A tyrosine on one of the helices of the ferric uptake regulation protein marked this binding site, its ring surrounded by small, greasy and basic neighbors. From there the site ran across an acidic, glycine-containing loop to a patch of strands and loops. The binder was a 76-residue miniprotein that laid two helices and their connecting loop against this surface. Every complex described here was modeled, and every binding outcome is a prediction drawn from those models, with nothing measured.

Target sequence: MTDLISRGVAKGLRMTDQRRVVARVIAVADDHPDVEELYARAVQVDPKISLATVYRTVKIFEEAGLLERLEFGDGRARYEDAERDHHDHLIDVNTGQVIEFVDPEIEALQERIAARLGYRLIGHRLELLGVPVKKG

Starting binder: MSEEERRDERILAELLAQVAALDRLIAYILEANADVPDGQVDPEVDAAVPFIAKQLRPLYSRTFEVRRRLRLRRAQ

Folding the sequences together gives this model.
């Protein structure tokens, strides 16, 4: 009971054929697509899917807590499965490229800081802003 | 803070407000047409949503560029 479609059913969502297509496109994504990117991928599976259907589906999934909404600097809402393994983001300021990473030392430090302040950490978001290092 | 930075911050705020307004308009249209079955898109919704989404593209590009300038300037 860990895939996106099964979680949607468990939350009482009506998982129509077109909503299942959108869910599968999200599940296999290894990037952070926006609605137009999701639409372009979904129509390859079912050409009858409209952009409005994708917008509606993403809204329904986000409101049900199935998706996490992200934004990296251009105002564009992007989405990923809310249960995707945790990662942080390094943004190339010049290109907007996003590099995913996880660093156990950073994760442990964040938990220790929260504990010193009297809290158990239940989440965080870390964005690093950078430019490529020049060779010389 | 330089005058160029203040101008860019004002431009960024306006661009983000425009993006938020268009996002809200799409959400409103979808709510107003909530009874349309999946796969039977109302012609009004079918035409309006892509049109509004198309208007977001130049706003995203402009937002990225203004924010890029601000980020690089603050990093010196």
């Amino acid at each position: 009971m860990t895939d996106l479609i099964s979680r949607g059913v468990a939350k009482g969502l009506r998982m129509t054929d077109q909503r299942r297509v959108v869910a599968r496109v999200i599940a296999v994504a290894d990037d952070h697509p926006d609605v137009e990117e999701l639409y372009a991928r979904a129509v390859q599976v079912d050409p009858k899917i409209s952009l409005a259907t994708v917008y509606r589906t993403v809204k329904i999934f986000e409101e049900a807590g199935l998706l996490e909404r992200l934004e990296f600097g251009d105002g564009r809402a992007r989405y990923e499965d809310a249960e995707r393994d945790h990662h942080d983001h390094l943004i190339d300021v010049n290109t907007g490229q996003v590099i995913e990473f996880v660093d156990p030392e950073i994760e442990a430090l964040q938990e220790r800081i929260a504990a010193r302040l009297g809290y158990r950490l239940i989440g965080h978001r870390l964005e690093l802003l950078g430019v490529p290092v020049k060779k010389g | 803070m330089s005058e160029e930075e203040r101008r860019d911050e004002r431009i960024l705020a306006e661009l983000l407000a425009q993006v938020a307004a268009l996002d809200r308009l799409i959400a409103y249209i979808l709510e107003a047409n909530a009874d349309v079955p999946d796969g039977q898109v109302d012609p009004e919704v079918d035409a309006a949503v892509p049109f509004i989404a198309k208007q977001l593209r130049p706003l995203y590009s402009r937002t990225f560029e203004v924010r890029r300038r601000l980020r690089l300037r603050r990093a010196q």

At the start, the binder's Ile26, Leu30, Val49 and Ala53 surrounded that target tyrosine, Tyr55, while the rest of the second helix reached along the acidic loop toward the target's Val93. All changes were made in the binder, and each mutant was built from the running best and compared with it.

The first mutant, D46E with R71K, was predicted to destabilize the complex and was dropped. Both changes lay in the second helix. Arg71 had hydrogen-bonded to the backbone of the target's Phe72 and rested against Val93 and Leu129, whereas lysine kept only Leu129, perhaps because it lacks arginine's broad guanidinium group. Glu46 gained a hydrogen bond to the target's Ser50, but the binder's Asp38 lost its links to the target's Thr16 and Arg19.

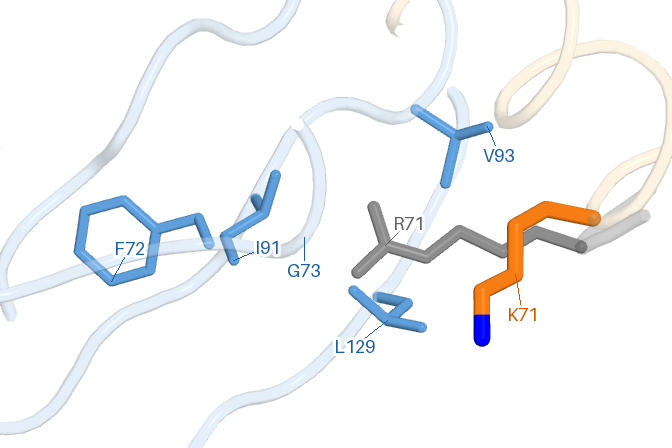
R71K beside the target's Phe72, Val93 and Leu129, with the old side chain gray, the new one orange and target residues blue. Throughout, dashed lines are the polar contacts of just the one model drawn; the description keeps to bonds found in a majority of the models.

V45F with L59R left predicted stability about the same, so the starting design stayed. Phenylalanine leaned on the target's Arg56, which valine had only grazed. Leu59 had barely reached the target's Asp74, and arginine found no lasting partner there despite its opposite charge. Both second-helix positions looked peripheral.

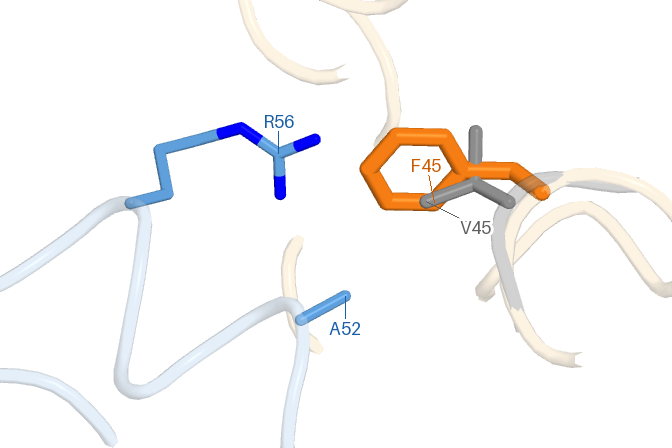
V45F near the target's Ala52 and Arg56.

In the first helix, D23R and E31D made no appreciable difference to the prediction and were not kept. Arg23 put a positive charge near the target's Arg69. Asp31 retained the salt bridge to the target's Lys59, giving up some packing but also escaping the like charge of Glu63. These small effects may have canceled.

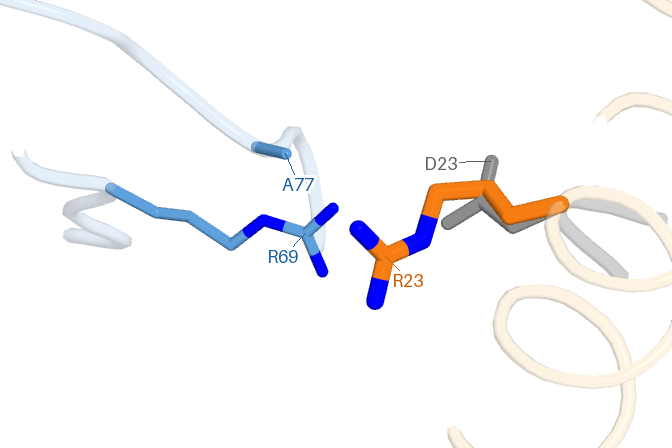
D23R near the target's Arg69 and Ala77.

Pairing Y60H with T63I was also predicted to be neutral, and the running best stood. Histidine lay against the target's Gly75 and Arg76 as tyrosine had, suggesting that a smaller ring could cover this loop. Isoleucine kept threonine's contact with the target's Asp74 and added Gly75, with no evident benefit.

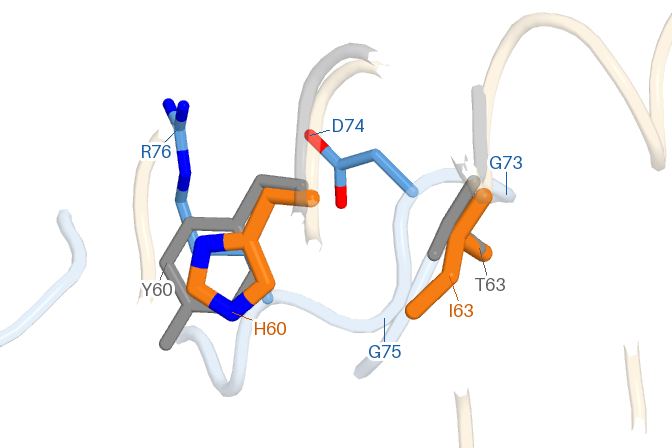
Y60H and T63I against the target's Asp74, Gly75 and Arg76.

L59I with Y60R was predicted to destabilize the complex severely and was discarded. Ile59 made no steady contact, though leucine had contributed little. Arg60 hydrogen-bonded to the backbone of the target's Gly75, but replaced a neutral ring with a positive charge against Arg76, a plausible source of the penalty. The salt bridge from the binder's Arg67 to the target's Glu71 also disappeared.

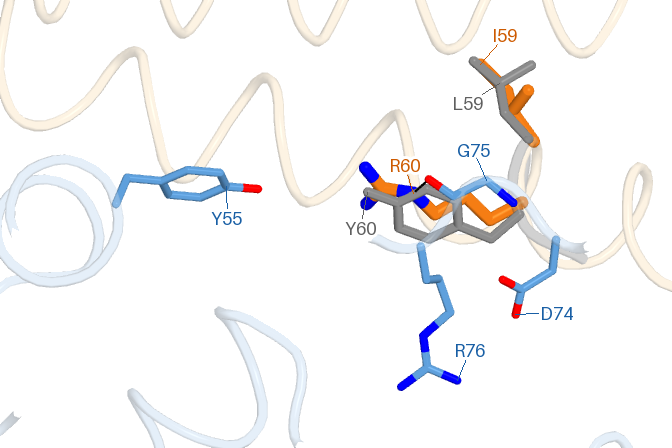
Y60R and L59I with the target's Tyr55, Asp74, Gly75 and Arg76.

L56K and R57H, neighbors in the second helix, were predicted to stabilize the complex, and this mutant became the running best. Leu56 had only brushed the target's Tyr55, whereas lysine could reach it with a hydrogen-bond donor. His57 replaced a salt bridge to the target's Glu36 with a hydrogen bond and close packing. The binder's Leu30 and Val49 also picked up the target's Ala52 and Leu51, respectively, so the gain may have reflected better overall seating.

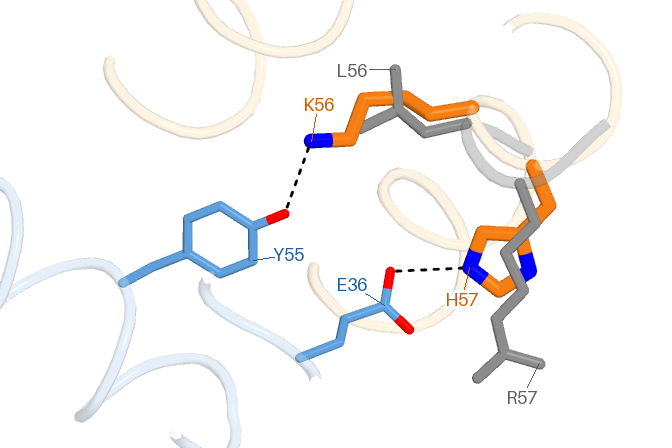
R57H and L56K beside the target's Glu36 and Tyr55.

Next came L30R with R67L, which was predicted to be strongly destabilizing and was rejected. The model could not place this binder with confidence, so its new contacts were unknown. Leu30 had nestled among the target's Ala52, Tyr55 and Arg56, where a long cation would probably be unwelcome. Arg67 had paired with the target's Glu71 and hydrogen-bonded to the Gly73 backbone, neither of which a leucine side chain can do. Either change could have been responsible.

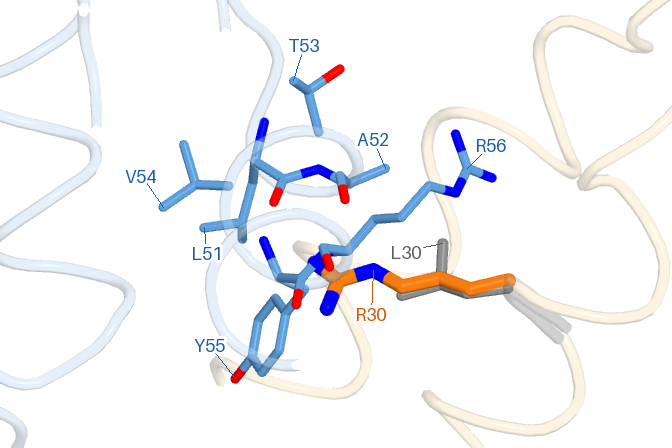
L30R laid onto the earlier design's pose, among the target's Ala52, Tyr55 and Arg56.

With L30S and E31D, predicted stability hardly moved, and the running best was retained. Serine made only glancing contact with the target residues that leucine had packed against, while Asp31 formed salt bridges to the target's Arg56 and Lys59. Either the leucine was dispensable or the new charge pairs made up for it.

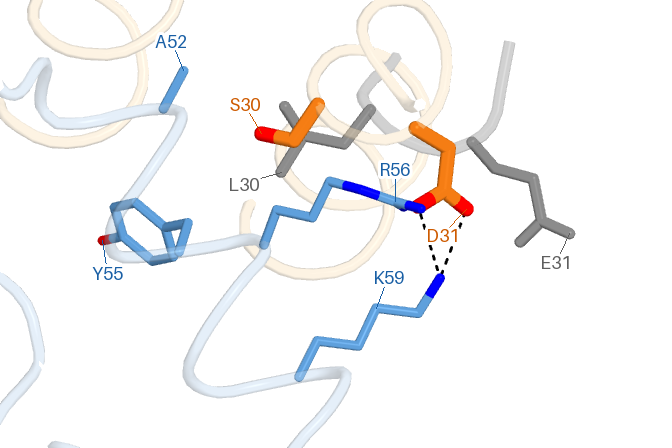
L30S and E31D facing the target's Ala52, Tyr55, Arg56 and Lys59.

V41D plus H57N neither stabilized nor destabilized the predicted complex and was set aside. In the connecting loop, Asp41 turned a marginal contact into a salt bridge with the target's Arg56. Asn57 largely let go of the target's Glu36, so a gain at one spot may have offset a loss at the other.

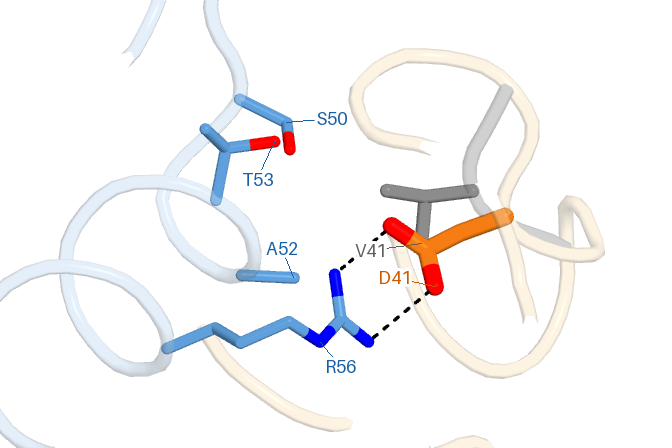
V41D near the target's Ser50, Ala52, Thr53 and Arg56.

The mutant carrying L16I and F64R was predicted to destabilize the complex and went no further. Ile16, in the first helix, gained packing on the target's Asp74 and Gly75. Phe64, however, had covered the target's Asp74, Thr95 and Gly96, and arginine abandoned that surface and sat near the like-charged Arg76. The binder's Arg67 again lost its salt bridge. Trading a flat ring for a poorly placed charge seemed the likelier cause.

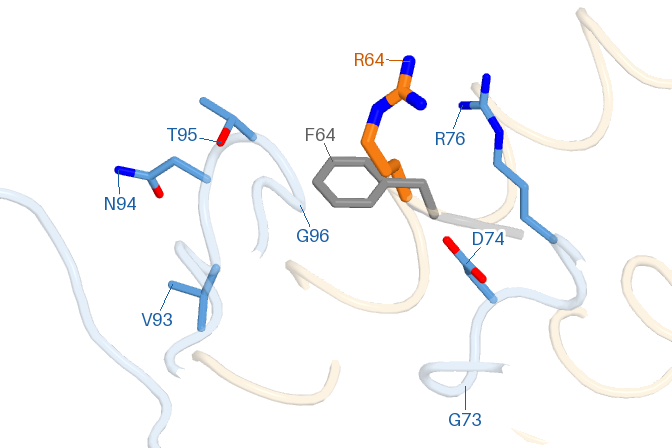
F64R among the target's Asp74, Arg76, Thr95 and Gly96.

For A34P with D46E, the prediction was essentially unchanged, and neither was adopted. Pro34, in the connecting loop, just skimmed the target's Arg56. Glu46 rested against the target's Ser50 instead of hydrogen-bonding to it. Tolerance of D46E here pointed toward R71K as the problem in the first mutant, although the backgrounds differed.

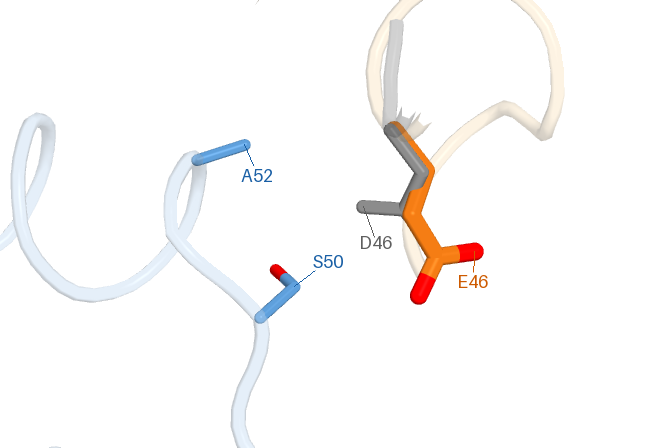
D46E beside the target's Ser50 and Ala52.

D42S together with P50H was predicted to stabilize the complex, and both were carried forward in a new running best. Loop position 42 had no steady target contact before or after. His50 kept proline's contact with the target's Leu51 and extended to Tyr39, where an imidazole ring could suit the aromatic surface. The binder's Val36 and Asp38 also gained backbone hydrogen bonds to the target's Arg56 and Thr53, respectively. His50 offered the more direct explanation, but Ser42 may have helped the loop settle.

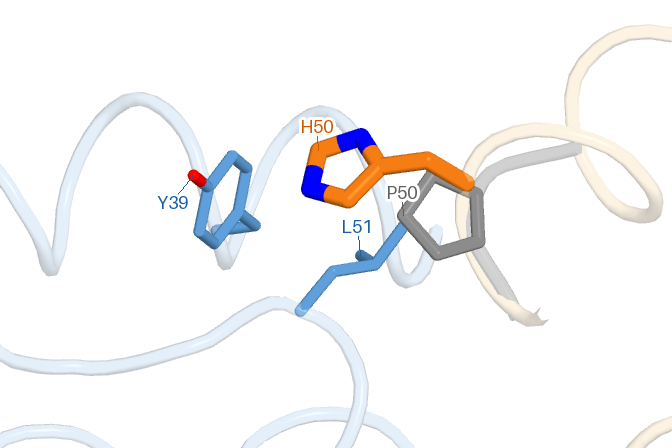
P50H against the target's Tyr39 and Leu51.

Combining V49A and R68P was predicted to destabilize the complex greatly, and the pair was dropped. Val49 had fitted against the target's Leu51, Ala52 and Tyr55, while alanine scarcely reached Leu51. Pro68 kept contact with the target's Val93 but lost arginine's packing and hydrogen bond with Asn94, and proline may also have distorted the second helix. Two separate parts of the interface thus lost contacts at once.

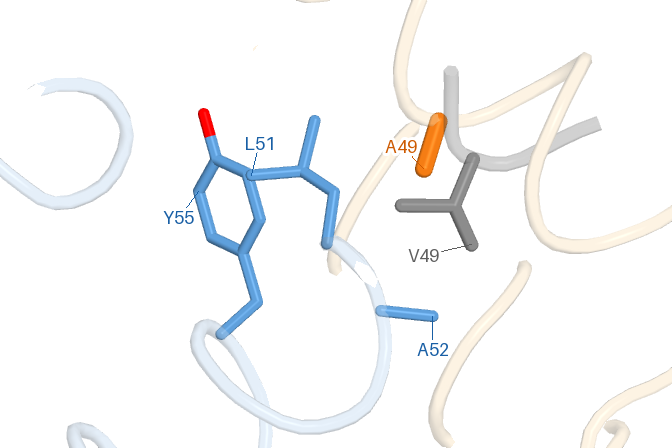
V49A beside the target's Leu51, Ala52 and Tyr55.

K56S with Y60W came out level in predicted stability, leaving the running best in place. Serine lost the hydrogen bond to the target's Tyr55, and tryptophan covered the target's Asp74 and Arg76 but not Gly75. The binder's Asp23 gained a salt bridge to the target's Arg69. Another ring was therefore tolerated at position 60, and Lys56 was apparently not essential in this setting.

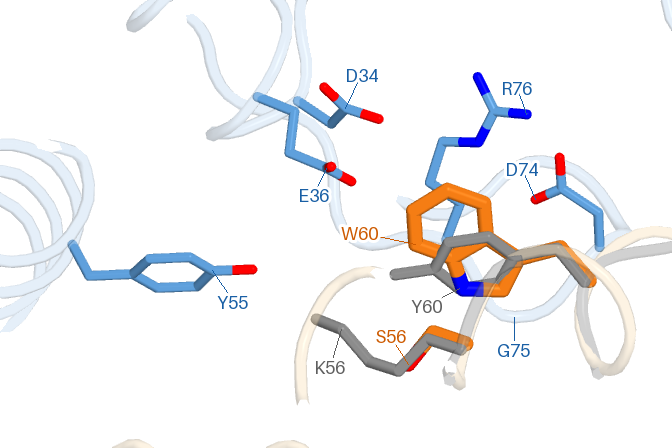
Y60W and K56S with the target's Tyr55, Asp74, Gly75 and Arg76.

A large predicted destabilization followed H50L with R67H, and the mutant was not kept. Leu50 held the target's Leu51 but lost Tyr39. His67 preserved the packing and backbone hydrogen bond at the target's Gly73, yet lost the salt bridge to Glu71, as might be expected of a shorter, mostly neutral side chain. Both mutants that replaced Arg67 fared very poorly, though each carried a second suspect change.

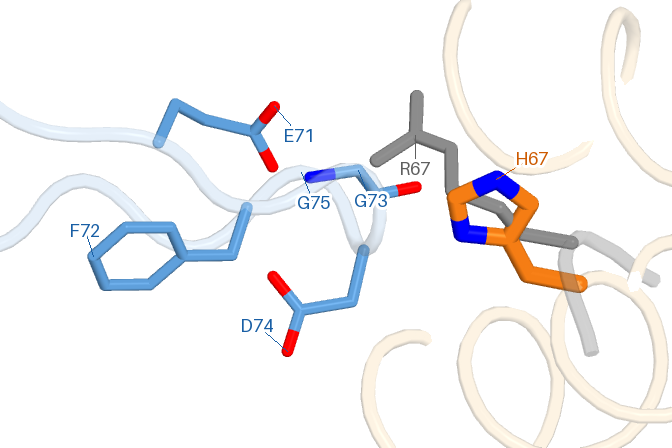
R67H near the target's Glu71, Phe72 and Gly73.

H57R and Y60H had no clear effect on predicted stability, so the running best remained. Arg57 restored the original salt bridge to the target's Glu36, and His60 packed on the target's Gly75 and Arg76 without reaching Asp74. Together with the previous changes at 56 and 57, this suggested that the earlier gain did not hinge on one irreplaceable contact.

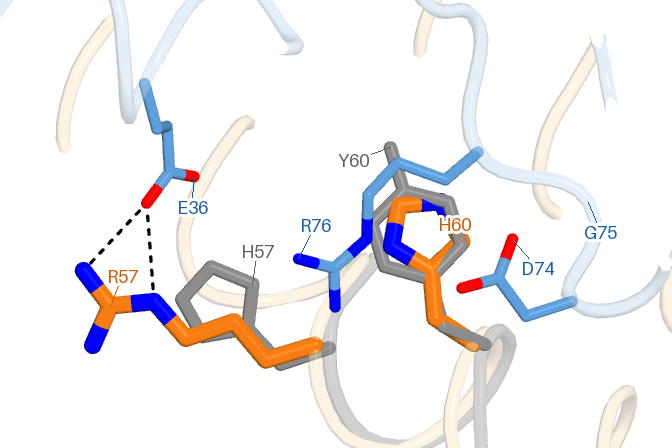
Y60H and H57R with the target's Glu36, Gly75 and Arg76.

The best design overall carried D42S, P50H, L56K and R57H. It was predicted to form a far more stable complex than the starting binder, with a confidently modeled interface.

Final binder: MSEEERRDERILAELLAQVAALDRLIAYILEANADVPDGQVSPEVDAAVHFIAKQKHPLYSRTFEVRRRLRLRRAQ

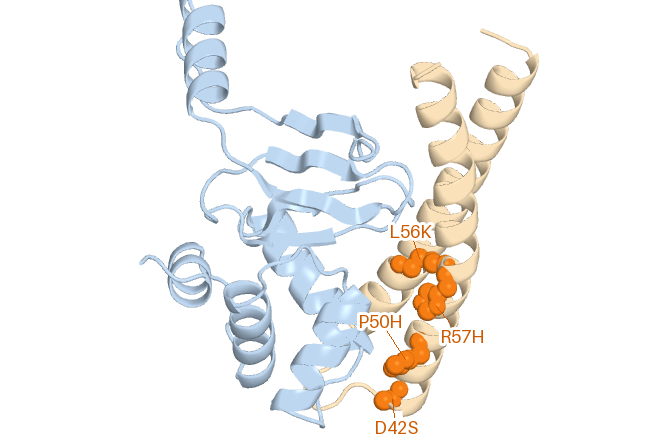
The final complex, with the target pale blue, the binder pale orange and side chains that differ from the start as orange spheres.

Since the changes came in pairs, the preferences at single positions remained inferences. Around the target's Tyr55 and Leu51, the predictions favored hydrophobic packing from binder Val49, supported by Ile26, Leu30 and Ala53, with histidine at 50 extending to the target's Tyr39. Binder position 56 could donate a hydrogen bond to Tyr55, and either histidine or arginine at 57 suited the target's Glu36. Binder Asp38, never changed, tied the connecting loop to the target's Thr16, Arg19 and Arg56.

Along the target's acidic loop and beyond, the predictions favored an aromatic ring at binder position 60, phenylalanine at 64, and arginines at 67, 68 and 71, which reached the target's Glu71, Asn94 and Phe72 backbone, respectively. They argued against arginine at binder positions 30, 60 or 64, beside the target's own Arg56 and Arg76, and against shrinking Val49, placing proline at 68 or giving up the salt bridge to Glu71.